# Side-chain replacements in a minibinder against a MerR-type protein

The target is a bacterial HTH merR-type domain-containing protein: MISVVAKSYGIHPQTLRLYEREGLLKPSRTEGNTRLYSEEDLKQLELVLNLTRDLGVNLAGVEIILNMRRKMEQMQAEVEDFVRHVREELRKTNEEGWEEKLEQALVKLPPTQIVKAPAEKGP

The starting design is a 90-residue minibinder with three helices: SPGEDAANYRAVMAALERLERRQDRLFDDAIRRLDEIGGEAGRNARRVLEAERAPAEAYLAGVMSFKRAAETDPDLVRDMKAIVDMLEAQ

Backbone model:
């Protein structure tokens, strides 16, 4: 598995071991102690490669950027929970038009822009 | 409760302002840590972080449009009684 993933992304298997050691990847293990890379693990790997190869960021900088993005995602989840709670309470009041006004005011959020992953290499 | 609508509105506005300040602190803290790295790699990482800041600010600005609408339309405060009551019930 590790050698297949490394070959697919044009990297040395020791690079994947380094990323795991630094906490940038957390693949699961089989009963035979073989690494399994989920789709989420591969998406994370692509981000790390984009930051290092394409954008010239070192691993210390990658860790800081990914930590910041994780915290921003937590904040956005808190905002989404807040908006959902507000909508539910407005529905209970049965005020006509208020739910639509609130939804229009809050739902026009632009999507969060993320550093673009490199173009996927074919398998 | 009818008598608490204004207080609940202020609590919502304060919570949104706290989220805005928290976002600023997250970016400022990350920038400080990248400056400690230094060199070309540190400058590249800072450039990436600053490029992410604009869309994060746009995202929160969209959320804050609710706040700005309430600030510019006093009748909206009256119409927000259900929202304010809901937040105070937490």
């Amino acid at each position: 598995m590790i050698s297949v993933v490394a070959k697919s992304y044009g990297i040395h298997p020791q690079t994947l071991r380094l990323y795991e050691r630094e906490g940038l990847l957390k693949p699961s293990r089989t009963e035979g102690n073989t690494r399994l890379y989920s789709e989420e693990d591969l998406k994370q790997l692509e981000l790390v490669l984009n930051l290092t190869r394409d954008l010239g960021v070192n691993l210390a900088g990658v860790e800081i950027i990914l930590n910041m993005r994780r915290k921003m995602e937590q904040m956005q989840a808190e905002v989404e929970d807040f908006v959902r709670h507000v909508r539910e309470e407005l529905r209970k009041t049965n005020e006509e038009g208020w739910e639509e006004k609130l939804e229009q005011a809050l739902v026009k959020l632009p999507p969060t822009q993320i550093v673009k992953a490199p173009a996927e290499k074919g398998p | 409760s009818p008598g608490e609508d204004a207080a609940n509105y202020r609590a919502v506005m304060a919570a949104l302002e706290r989220l805005e300040r928290r976002q600023d602190r997250l970016f400022d803290d990350a920038i400080r840590r990248l400056d400690e790295i230094g060199g070309e790699a540190g400058r590249n990482a800072r450039r990436v972080l600053e490029a992410e800041r604009a869309p994060a600010e746009a995202y929160l600005a969209g959320v804050m449009s609710f706040k700005r609408a309430a600030e510019t339309d006093p009748d909206l405060v009256r119409d927000m009684k259900a929202i304010v009551d809901m937040l105070e019930a937490q």

The site is a long, mostly helical and largely hydrophobic surface. It runs from the target's G56–N58 loop past I64, I65, M68, M72 and M75 to V79, F82, V86 and W98, with charged residues such as R69 and E78 alongside. All structures and binding effects described here are computed predictions, and none has been measured.

Each variant carries one replacement in the binder and is compared with the template, the best design up to that point. The starting design is the first template.

## 1. M80F

Binder M80, in helix 3, has no consistent contact with the target. The M80F variant is predicted to keep its affinity. The phenylalanine finds no partner either, although the binder shifts and its V63 meets target L106. That rearrangement brings no evident benefit, and the template is retained.

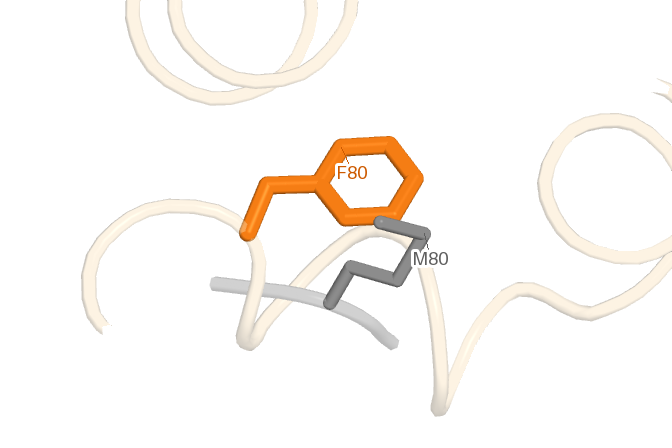
Close-up of M80F, with the old side chain gray and the new one orange; target residues, blue in close-ups, are too distant to appear here. Here and below, any dashes link polar atoms that lie close in one sampled model; the text goes by what most predictions agree on, which may be fewer bonds.

## 2. G62V

Binder G62, in helix 2, just grazes target A105. Upon G62V, the complex is predicted to form less readily. The variant has no reliable modelled pose, but a branched side chain plausibly crowds a spot where glycine lets the two proteins approach closely. Glycine stays.

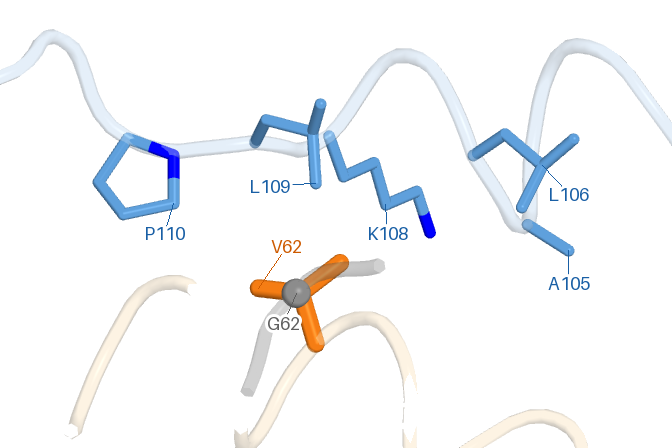
G62V laid onto the template's pose, with target A105, L106, K108, L109 and P110.

## 3. P55L

Binder P55 sits within helix 2 and makes no lasting target contact. According to the prediction, P55L makes the binder no better or worse at holding the target. Leucine generally suits a helix better than proline, but no advantage shows here, and the variant's placement is too uncertain to say why. Proline is kept.

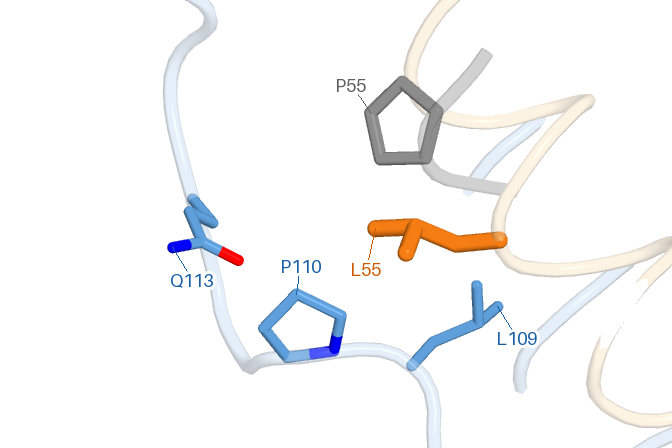
P55L beside target L109, P110 and Q113.

## 4. A56L

Binder A56, in helix 2, makes only glancing contact with target M72. The predicted outcome of A56L for engagement of the target is a loss. Its new contacts cannot be assigned with confidence. Leucine is chemically compatible with methionine, so lack of room is the likelier problem, and alanine remains.

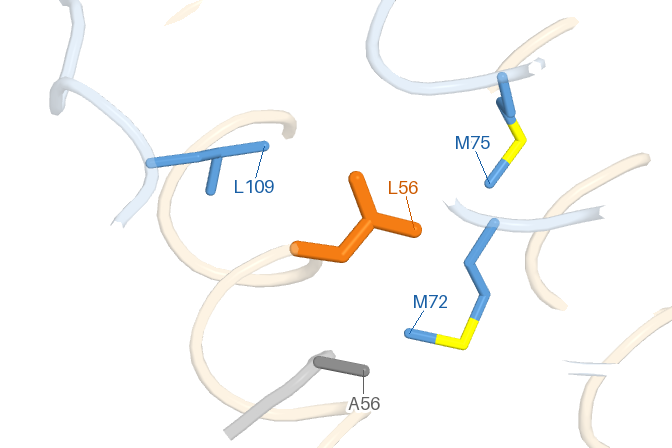
A56L with target M72, M75 and L109.

## 5. V48L

Binder V48, in helix 2, nestles among target L51, L55 and I65. In predicted binding, the V48L variant is impaired. No dependable pose emerges. Both side chains are hydrophobic, which suggests that this cluster selects for shape and accommodates compact valine better than the longer leucine. Valine stays.

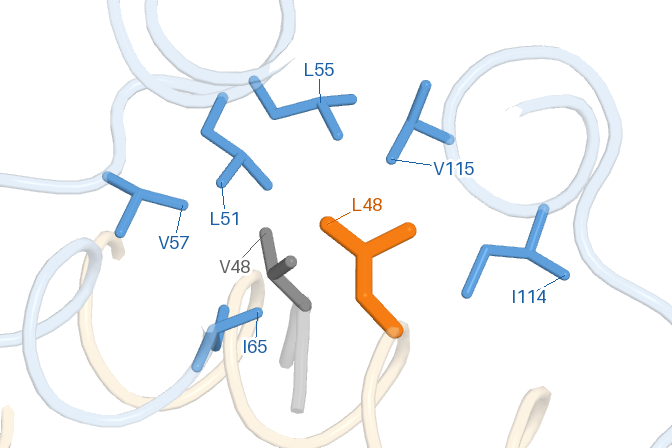
V48L among target L51, L55, V57, I65, I114 and V115.

## 6. Q23V

Binder Q23, in helix 1, lies against target M72 and M75. The Q23V variant loses predicted affinity, and its position on the target is uncertain. Although glutamine is polar at its tip, its methylene groups can pack against methionine, and valine may be too short to do the same. The replacement is dropped.

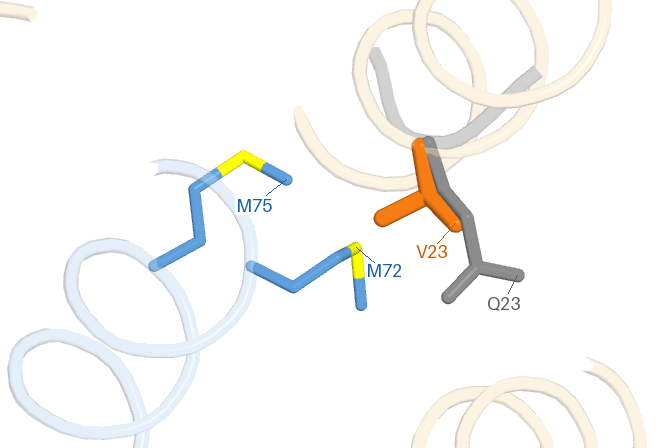
Q23V next to target M72 and M75.

## 7. A41I

Binder A41, in helix 2, rests on N58 in the target's loop. Upon A41I, the complex is expected to form less readily. The model offers no trustworthy arrangement, but a bulky isoleucine could hold the helix away from a loop that alanine's methyl group fits closely. Alanine is retained.

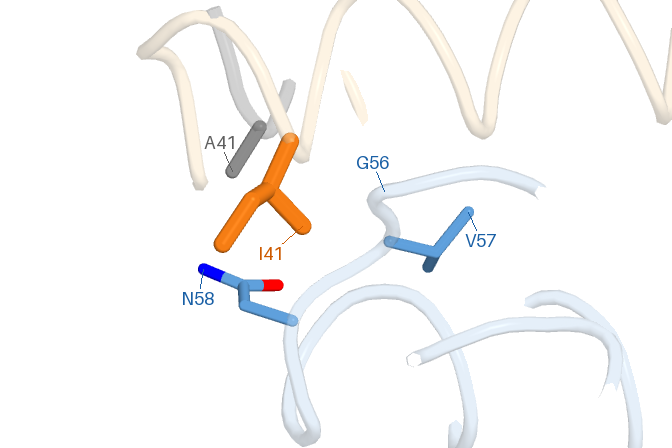
A41I laid onto the template's pose, with target G56, V57 and N58.

## 8. Q23T

Threonine now replaces binder Q23, the glutamine that contacts target M72 and M75. According to the prediction, Q23T makes the binder worse at holding the target, again without a well-defined pose. Threonine is polar but shares valine's short, β-branched shape, so the two results point to reach or shape more than polarity. Glutamine stays.

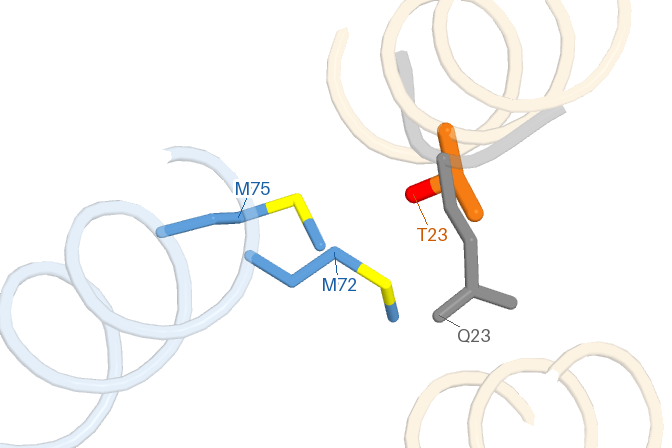
Q23T next to target M72 and M75.

## 9. L26I

Binder L26, in helix 1, leans on target K71. The predicted outcome of L26I for engagement of the target is an improvement. Isoleucine keeps K71 and adds target M68 and M72, probably because branching nearer the backbone fits this methionine-rich surface. The pose also shifts: binder R33 gains a salt bridge with target E63, while binder L19 leaves target M75. The benefit may therefore extend beyond local packing. This variant becomes the template.

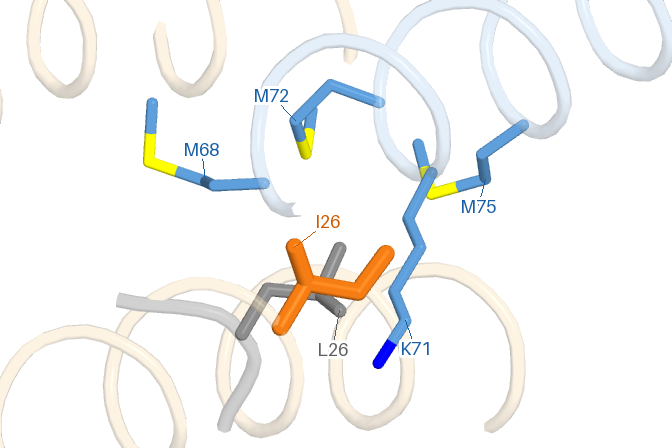
L26I with target M68, K71, M72 and M75.

## 10. R33L

Binder R33, in helix 1, pairs with the charge of target E63 and lies along target I64. In predicted binding, the R33L variant is severely impaired, and it cannot be placed reliably. Leucine preserves hydrophobic character but gives up both the charge and the reach of arginine, either of which could matter beside E63. Arginine is kept.

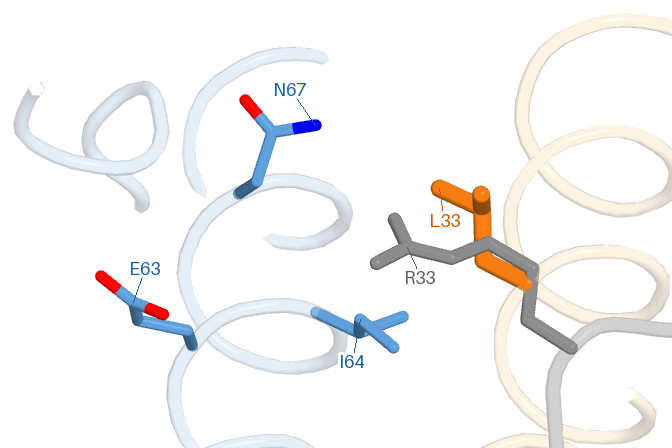
R33L with target E63, I64 and N67.

## 11. D79R

Binder D79, in helix 3, holds its negative charge close to that of target E89. The D79R variant gains a great deal of predicted affinity. The arginine packs against target T93, and binder L19 now reaches target V79. No salt bridge with E89 is modelled, so relief of charge repulsion, helped by the added packing, is the likely explanation. The template now carries L26I+D79R.

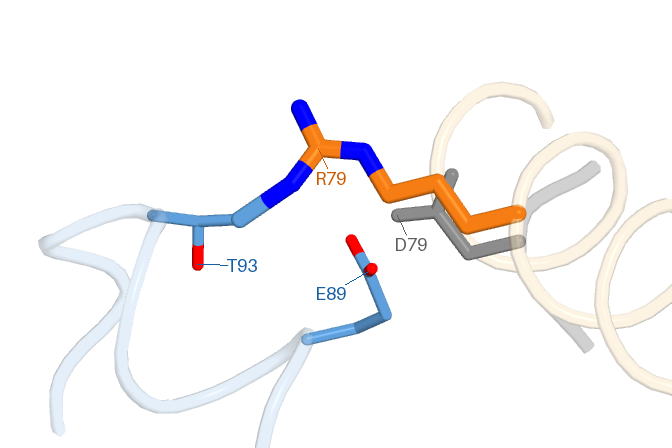
D79R with target E89 and T93.

## 12. L34V

Binder L34, in helix 1, contacts target I64. Upon L34V, the complex is predicted to form more readily. Valine still touches I64, and binder L49 picks up target I65. The smaller side chain may let the neighbouring helix settle closer to this hydrophobic patch. The template becomes L26I+L34V+D79R.

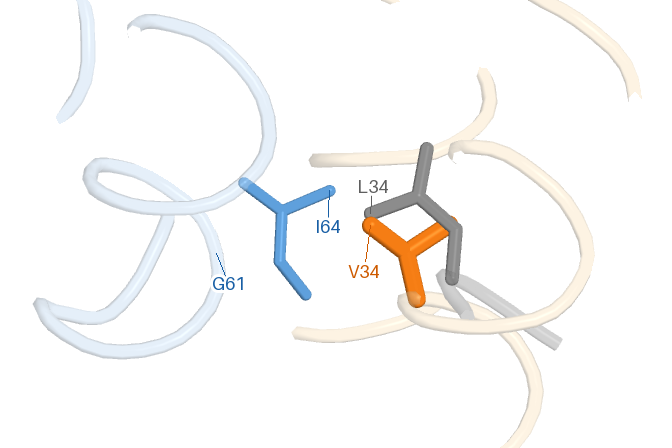
L34V with target G61 and I64.

## 13. L19Y

Binder L19, in helix 1, touches target V79. According to the prediction, L19Y leaves the binder about as good at holding the target. Tyrosine spreads across target M75, E78 and V79, while binder L60 meets target V79 and binder V63 meets target V83. These contacts do not explain the flat result, and a broader interface is not necessarily a stronger one. Leucine stays.

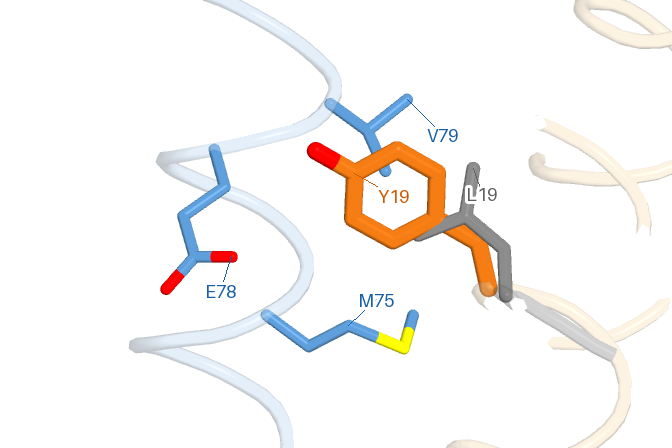
L19Y with target M75, E78 and V79.

## 14. D75W

Binder D75, in helix 3, has no regular partner on the target. The predicted outcome of D75W for engagement of the target is essentially no change. Tryptophan reaches target L90 and T93, but binder R79 loses its own contact with T93. The large ring may simply trade one interaction for another, and it is not carried forward.

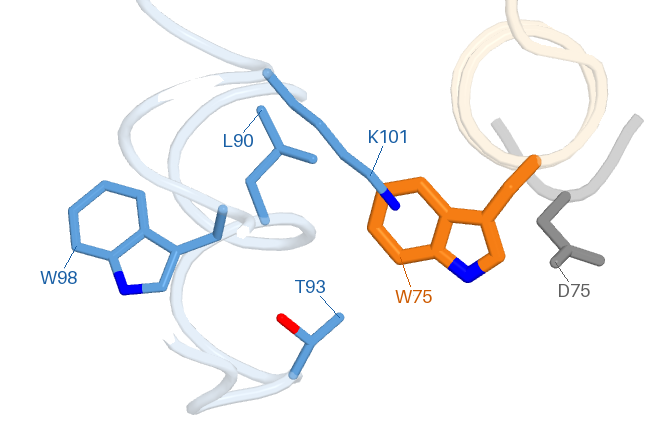
D75W with target L90, T93, W98 and K101.

## 15. A45G

Binder A45, in helix 2, sits against target V57. In predicted binding, the A45G variant is about unchanged. Glycine only brushes target V57 and I65, and binder F66 loses contact with target F82. The alanine methyl group apparently contributes little, but removing it offers no gain, so the template stands.

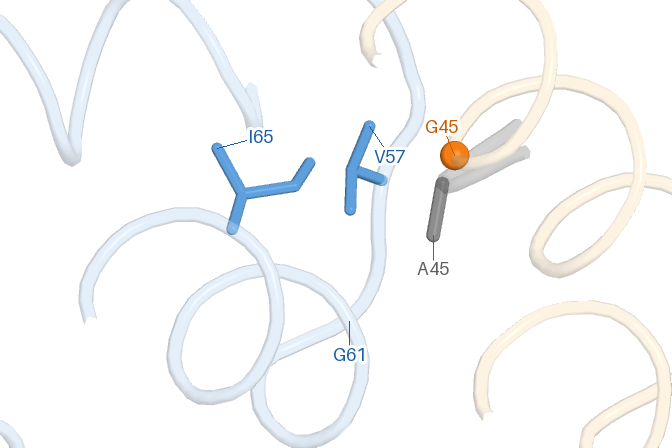
A45G with target V57, G61 and I65.

## 16. N44R

Binder N44, in helix 2, lies against target L55 and G56 and hydrogen-bonds to the backbone of both. The N44R variant is expected to keep its affinity. Arginine preserves the bond and packing at G56 while giving up L55. Both side chains can donate hydrogen bonds, and the link to G56 may be sufficient. Asparagine remains.

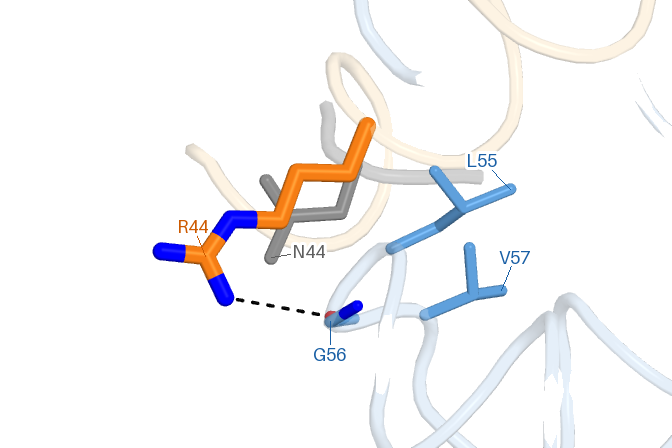
N44R with target L55, G56 and V57.

## 17. F66Y

Binder F66, in helix 2, contacts target F82 and L102. Upon F66Y, the modelled complex forms about as readily. Tyrosine keeps both partners and adds target V86. The shared aromatic ring probably does the useful packing, with little net effect from the hydroxyl. Phenylalanine is retained.

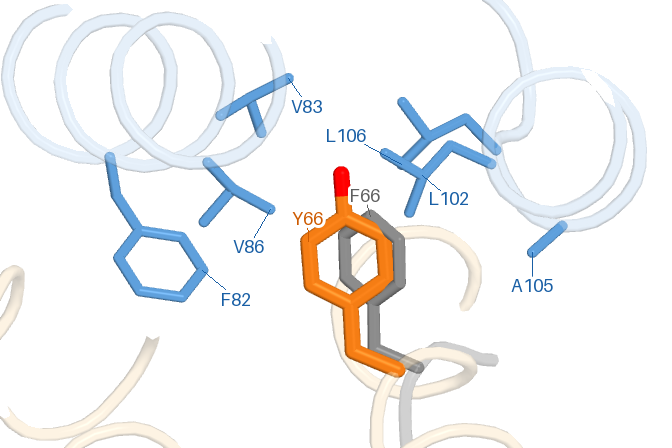
F66Y among target F82, V83, V86, L102, A105 and L106.

## 18. A45I

Isoleucine replaces binder A45, whose methyl group meets target V57. According to the prediction, A45I makes the binder worse at holding the target. The new side chain contacts target G61 and I65 instead. Nearby, binder I37 separates from target A60, binder A41 from target N58, and binder N44 no longer packs against target L55. Since glycine is tolerated here, the added bulk probably wedges the surfaces apart. Alanine stays.

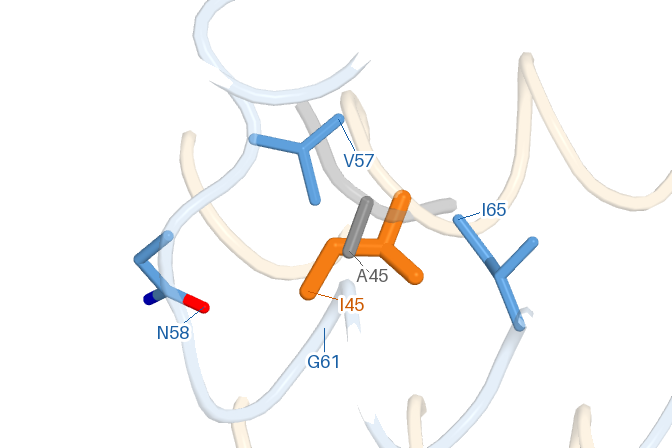
A45I with target V57, N58, G61 and I65.

## 19. L19F

Phenylalanine replaces binder L19, which rests on target V79. The predicted outcome of L19F for engagement of the target is no appreciable change. The ring covers target E78 as well as V79. Together with L19Y, this suggests that the position has room for an aromatic group but that leucine already supplies the useful contact. The template is kept.

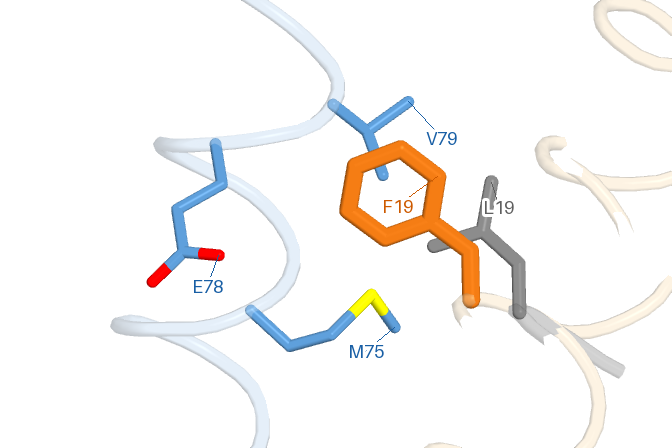
L19F with target M75, E78 and V79.

## The resulting design

The best design is L26I+L34V+D79R, which is predicted to bind far better than the starting design and has a confidently modelled interface.

Its sequence is: SPGEDAANYRAVMAALERLERRQDRIFDDAIRRVDEIGGEAGRNARRVLEAERAPAEAYLAGVMSFKRAAETDPDLVRRMKAIVDMLEAQ

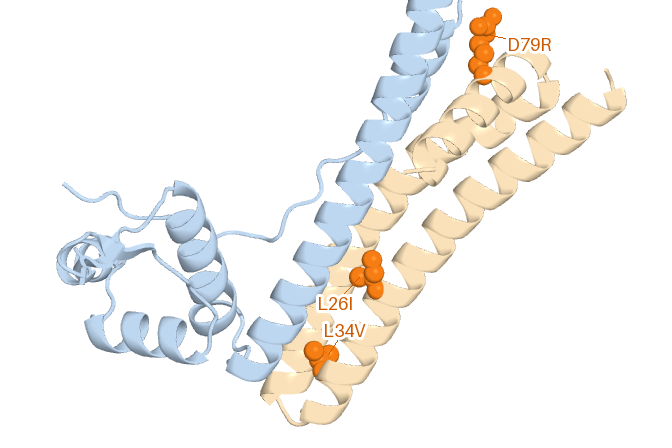
The whole final complex, with the target pale blue, the binder pale orange and the side chains of L26I+L34V+D79R as orange spheres.

## What this target wants from a binder

The predictions favor closely fitted hydrophobic packing along the target's I64, I65, M68, M72 and M75. On binder helix 1, that means isoleucine at 26, compact valine at 34 and the longer glutamine at 23, where short β-branched residues do worse. On helix 2, valine is preferred to leucine at 48, against target L51 and I65. Either phenylalanine or tyrosine serves at 66, against target F82 and L102.

Near the target's acidic residues, the predictions favor arginine. The largest effects come at binder 79, near target E89, and binder 33, near target E63. The final model shows both arginines packing without a salt bridge, so their value may lie in reach and general charge compatibility more than in a fixed ion pair.

Other modelled contacts are untested by replacement. These include salt bridges from binder R22 to target E78 and from binder E52 to target R69, binder F27 against target M68 and M72, and binder I83, V84 and L87 around target F82.

The predictions favor small residues at binder 41, 45, 56 and 62, where the surfaces appear to approach closely, and show no reward for the larger side chains tried at 19, 44, 55, 75 and 80. The main things to avoid are bulk at those tight positions, a negative charge facing target E89, and the loss of arginine at binder 33.